User: The target is a DUF3703 domain-containing protein from Gammaproteobacteria.

Target sequence: MNKKQQQGYDLYYRSAKKNLKKGNYQQAMTDLGYCHILSKNSYLQHLKIHWRMLLVGFKNGNLKEVRVQMFRCFMAFATAPMLAGTQPNGNPGDSNHGFFDKLTIPEILQEYF

Starting nanobody, numbered sequentially: QVQLVESGGGLVQAGDSLRLSCAASGRTFSLLQMGWFRQAPGKERERVASILVSSGTTDYADSVKGRFTISRDNAKRTLYLQMNTLKPEDTAVYYCAALDFYPSDYWGQGTQVTVSS

Predicted starting complex, target first:
Amino acid sequence: MNKKQQQGYDLYYRSAKKNLKKGNYQQAMTDLGYCHILSKNSYLQHLKIHWRMLLVGFKNGNLKEVRVQMFRCFMAFATAPMLAGTQPNGNPGDSNHGFFDKLTIPEILQEYF
Amino acid sequence: QVQLVESGGGLVQAGDSLRLSCAASGRTFSLLQMGWFRQAPGKERERVASILVSSGTTDYADSVKGRFTISRDNAKRTLYLQMNTLKPEDTAVYYCAALDFYPSDYWGQGTQVTVSS
């Protein structure tokens, strides 16, 4: 990730940790979704975000999220070397969005690329 | 749907302070981030400050750190930007912006801030 992507990622990751400590699980998932968008072209960060989403889903008792994120952790691990050079898209990576959905990156988030 | 309306812009002298307001209406409970952007003539729009609604986490552009403060009044559904020690280079149209979960962004119409030397 470039310096701007790292700045945005760190902002949302800090926010996710704060929300998780407060038990604000939905808000933590949204913060991680922004991290996911910003980390699309970074293997380790991308995998880390799906793992964190799995953990938040488990703590929230959201069985759909847990099931989805187990699959996406596996896919991120298994396909990671082939993701180099892929273009970012606006898919947050949570269970309310399809695995293959391609979404426009909002202008607010584009400033971090 | 969310609507954002800025106010508080104007003409001031260098060293002065201004406070911008952004009134949010519509489905504001779905907003997860709000912020201020600015666009000077002949330049690209740039981030000034952001606030994450639930965590309260803030972030500022390096050029405004220590001079500008972003804040939000949840009861009034209003975003503020307190701008202190204004400089001529702060002259721009200032936009209120918000981001939801989907994600979609929302933008105000902008308010002009002009700082004379």

Every structure and effect here is a computed prediction, with no binding measurements behind it.

Do S50Q, D59Y and L99V make the nanobody bind better? In CDR2, S50 has no steady contact and D59 touches target L11; CDR3's L99 rests against target Y34, P106, I108 and L109.

Model: No, predicted binding is far worse, and no reliable pose emerges. Valine may be too short for that hydrophobic patch, but any of the mutations could be responsible.

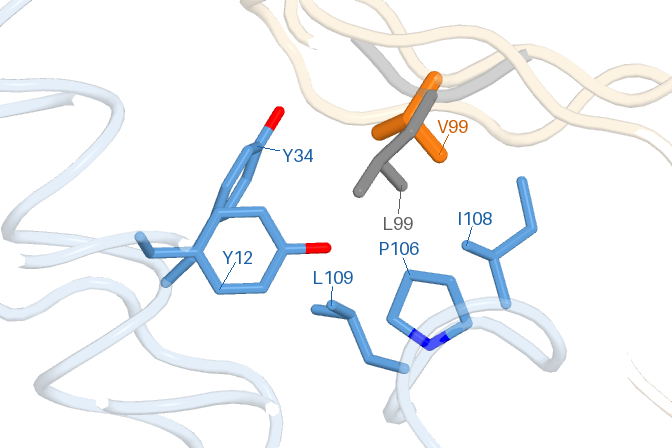
L99V overlaid on the starting pose near target Y34, P106 and I108, with the old side chain gray, the new orange and target residues blue. In every panel, a dashed line is a polar contact in that particular model; the description keeps to bonds found in a majority of the models.

User: Where does L32M with P103S and S104T land relative to the start? CDR1's L32 touches target T30; in CDR3, P103 meets target P92 and P106, and S104 grazes P106.

Model: Above it in predicted binding, making this the incumbent. M32 lies against target Y34, S103 hydrogen-bonds to it, and T104 makes no lasting contact. Engaging both the tyrosine's ring and its hydroxyl may explain the gain.

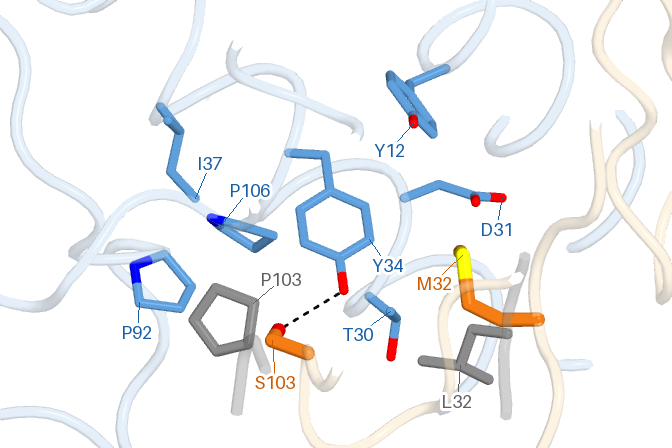
P103S and L32M near target T30, Y34 and P106.

User: What's the verdict on S55D, D100W and F101D? Binder S55 hydrogen-bonds to target S15 and touches K18, D100 brushes target Y34, and F101 covers target Q27 and T30.

Model: Unfavorable: much weaker predicted binding. D55 gains a salt bridge to target K18, but W100 finds no steady partner and D101 makes only a backbone hydrogen bond to target Y34. Losing the aromatic cover may outweigh the new charge pair.

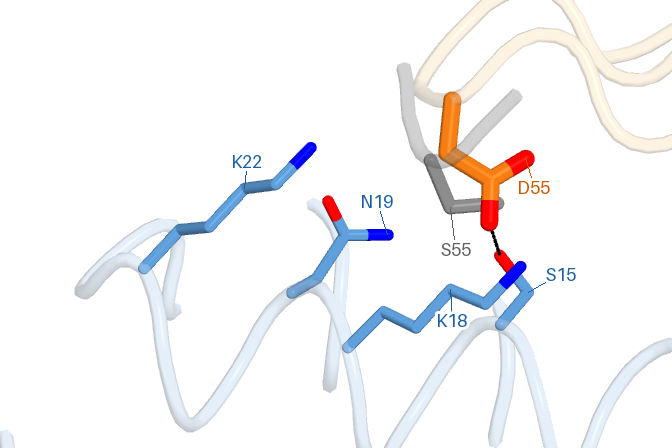
S55D near target S15 and K18.

User: Does S103G make the binder stickier? S103 hydrogen-bonds to target Y34.

Model: No, it is modelled as far less sticky, without a dependable pose. Glycine removes the hydroxyl and, unlike serine or the original proline, may leave CDR3 too flexible.

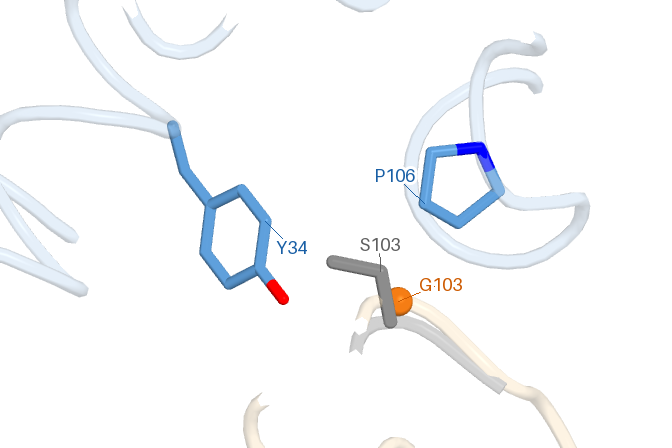
S103G overlaid on the incumbent's pose near target Y34 and P106.

User: Do S55N, T58K and S103T improve binding? S55 contacts target S15 and K18, T58 skims target L11 and R14, and S103 bonds to target Y34.

Model: No, predicted binding falls sharply and the pose is uncertain. Larger replacements might crowd either serine's site, or the lysine might repel target R14.

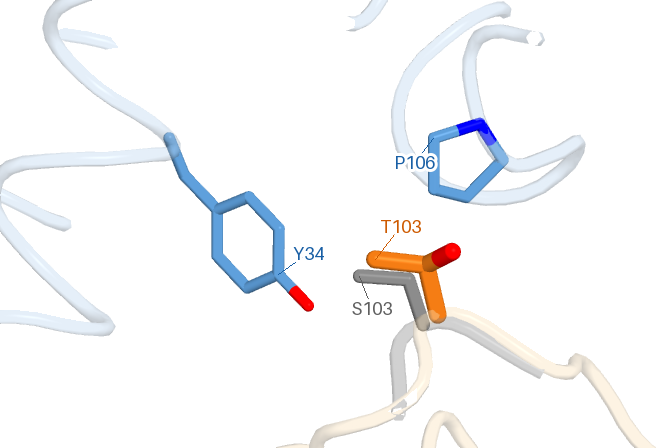
S103T overlaid on the incumbent's pose near target Y34 and P106.

User: Where does S54F land? CDR2's S54 hydrogen-bonds to target N19, N24 and, through backbone, K22, and touches Q27.

Model: Far below the incumbent in the prediction, with no convincing pose. Phenylalanine has no hydroxyl to offer and is probably too bulky for this polar spot.

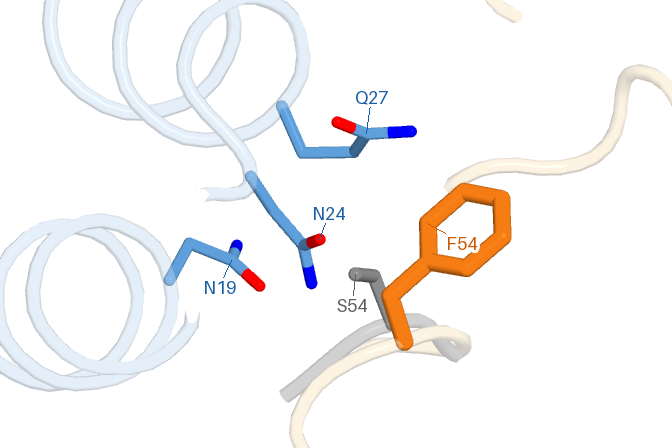
S54F overlaid on the incumbent's pose near target N19, N24 and Q27.

User: What's the verdict on L52I, S55R and L99F? L52 sits against target L11, Y12 and S15, S55 against target S15 and K18, and L99 against target Y34 and P106.

Model: Unfavorable: predicted binding is much weaker, and the binder finds no settled position. Arginine beside target K18 could be repelled, and reshaping either leucine could spoil its fit.

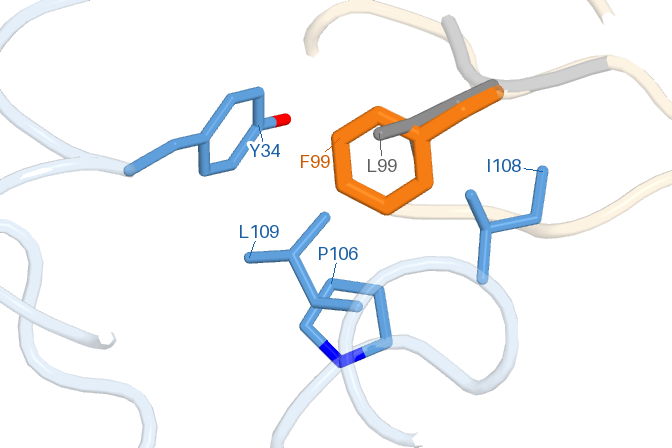
L99F overlaid on the incumbent's pose near target Y34, P106 and I108.

User: Do T58S, F101Y and D105Y make it stickier? T58 grazes target L11 and R14, and F101 covers target Q27 and T30. CDR3's D105 hydrogen-bonds to the backbone of target E107 and I108, despite E107's like charge.

Model: No, far less sticky by prediction, with no trustworthy pose. Aspartate suits the exposed backbone NH groups at a helix's start, so losing it may cost more than relieving the repulsion gains.

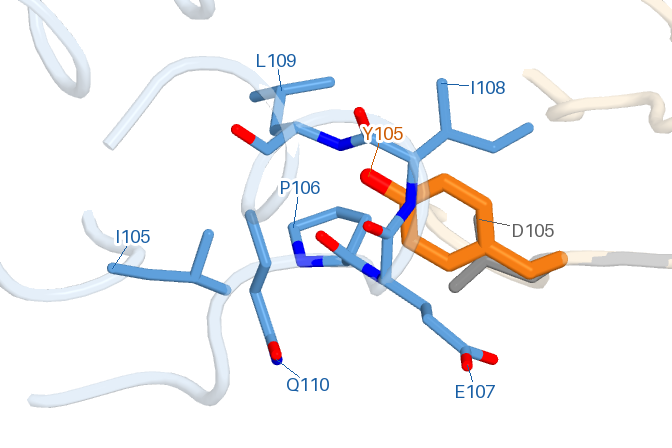
D105Y overlaid on the incumbent's pose near target P106, E107 and I108.

User: Does F101Y alone improve binding? The ring it replaces lies on target Q27 and T30.

Model: Yes, predicted binding goes up, and this becomes the incumbent. Y101 keeps those contacts, while binder M32 gains target Y12 and D31. The hydroxyl plausibly suits the polar surroundings. This also points to T58S, D105Y or the combination as the previous mutant's problem.

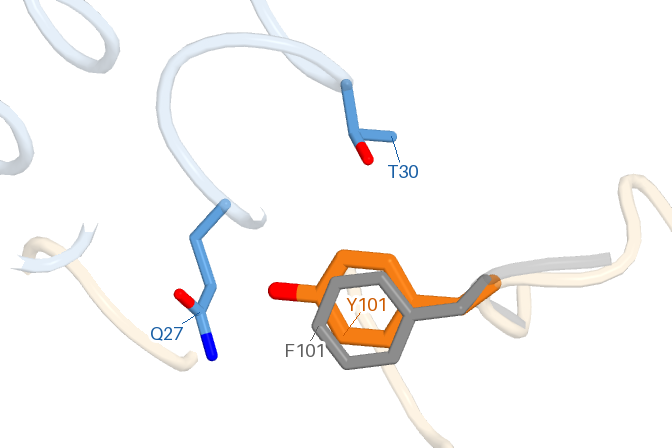
F101Y near target Q27 and T30.

User: Where does S55R with A97V and D100F land? S55 contacts target S15 and K18, CDR3's A97 touches target I108, and D100 just reaches target Y34.

Model: Far below the incumbent in modelled binding, and without a credible pose. All three add bulk, so crowding is possible, and arginine again brings positive charge toward target K18.

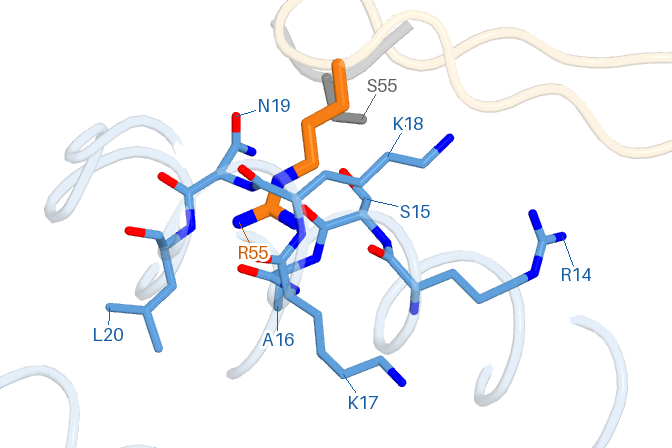
S55R overlaid on the incumbent's pose near target R14, S15 and K18.

User: What's the verdict on M32N, Q33L and T57I? M32 touches target Y12, T30, D31 and Y34; neighboring Q33 hydrogen-bonds to target Y12; CDR2's T57 meets target L11, R14 and S15.

Model: Favorable: stronger predicted binding, so all three join the incumbent. N32 hydrogen-bonds to target D31 and Y34, L33 nestles among target Y12, Y34 and I108, and I57 keeps threonine's partners. Matching an amide to polar groups and leucine to a hydrophobic cluster probably helps, though the credit can't be divided.

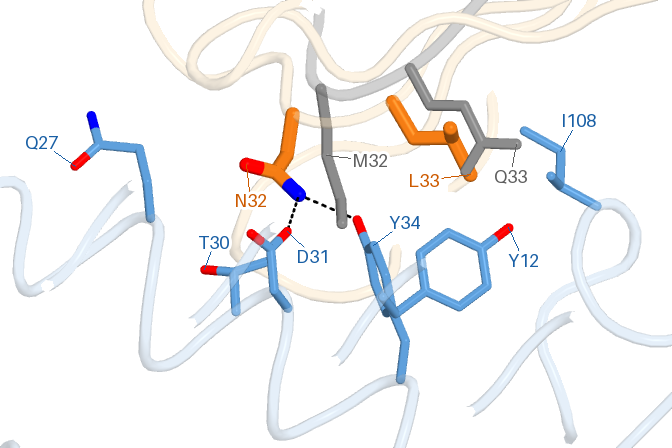
M32N and Q33L near target Y12, D31, Y34 and I108.

User: Does L33A make it stickier? L33 spans target Y12, Y34 and I108.

Model: No, it is predicted to be far less sticky. A33 only brushes target Y12, and binder N32 loses its hydrogen bonds to target D31 and Y34. Leucine apparently fills the space and steadies its neighbor.

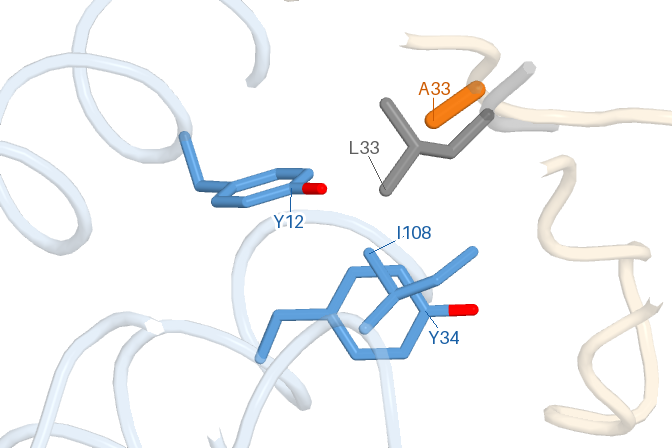
L33A near target Y12, Y34 and I108.

User: Do L52Y, S54Y and S55T improve binding? L52 touches target Y12, S54 hydrogen-bonds to target N19 and N24, and S55 to target S15 and K18.

Model: No, computed binding is far worse, with no clear pose. CDR2 probably lies too close to the target for these larger residues, consistent with S54F.

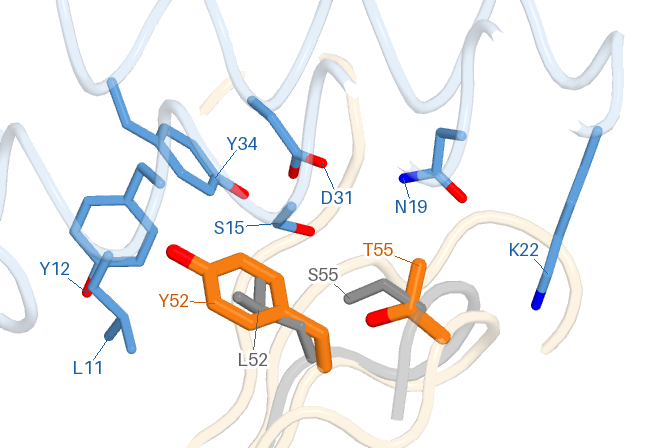
L52Y and S55T overlaid on the incumbent's pose near target Y12, S15 and N19.

User: Where does L33Y land? Again, the leucine touches target Y12, Y34 and I108.

Model: Below the incumbent in predicted binding. Y33 retains only target I108, and binder N32 loses its bond to target Y34. The rigid ring seems to fit poorly between the target's tyrosines.

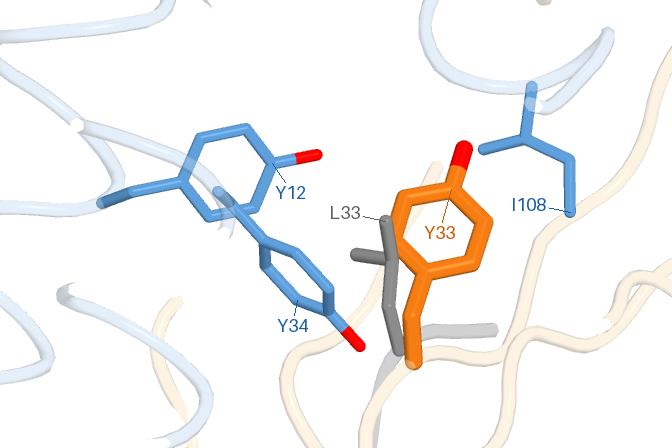
L33Y near target Y12, Y34 and I108.

User: What's the verdict on N32Q, D59V and L99V? N32 hydrogen-bonds to target D31 and Y34, D59 touches target L11, and L99 meets target Y34, P106 and L109.

Model: Unfavorable: much weaker predicted binding, in a different pose. Q32 bonds only to target Y34, V59 still touches target L11, and V99 has no steady contact. The longer amide and shorter hydrophobe may both fit badly, though the shifted pose clouds that reading.

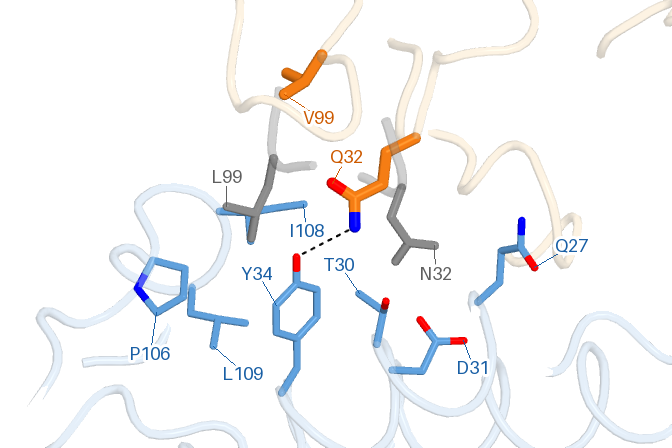
N32Q and L99V near target D31, Y34 and P106.

User: Do S54R, I57L and L99F make it stickier? S54 hydrogen-bonds to target N19 and N24, I57 meets target L11, R14 and S15, and L99 touches target Y34, P106 and L109.

Model: No, far less sticky in the model. L57 keeps its partners, but R54 trades the asparagine bonds for a backbone bond to target K22, and F99 touches only target I108. Binder N32 also loses its hydrogen bonds. Extra bulk at 54 or 99 is the likelier cause.

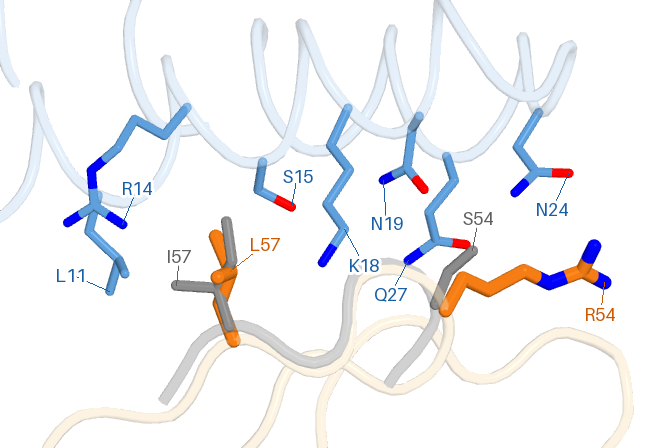
I57L and S54R near target R14, S15, N19 and N24.

User: Which design is best overall, and what does this target want?

Model: The best carries L32N, Q33L, T57I, F101Y, P103S and S104T. It has a confidently modelled interface and is predicted to bind far better than the start.

Final sequence: QVQLVESGGGLVQAGDSLRLSCAASGRTFSLNLMGWFRQAPGKERERVASILVSSGITDYADSVKGRFTISRDNAKRTLYLQMNTLKPEDTAVYYCAALDYYSTDYWGQGTQVTVSS

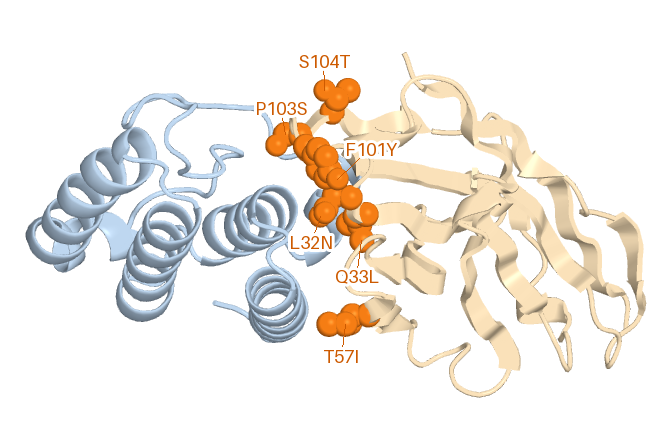
The final complex, with the target pale blue, the binder pale orange and side chains that differ from the start as orange spheres.

The predictions favor a medium-sized hydrophobe, leucine, at binder 33 among target Y12, Y34 and I108, beside an asparagine at 32 that bonds to target D31 and Y34. Tyrosine suits 101, where it ends up covering target Q26, Q27 and T30 and hydrogen-bonding to Q27. In CDR2, small polar S54 and S55 engage the target's asparagines and S15, while L52 and I57 pack along the same helix as S15.

Binder L99 on target Y34, P106 and L109, and D105 on the target backbone, look worth keeping, although they change only alongside other mutations. Framework R45 and R47 pair with target E107 and E111, but their importance is untested.

The predictions argue against alanine or tyrosine at 33, bulk at 54, and glycine at 103, even though S103 has no steady contact in the final interface. Less certainly, they disfavor replacing S55 or resizing L99.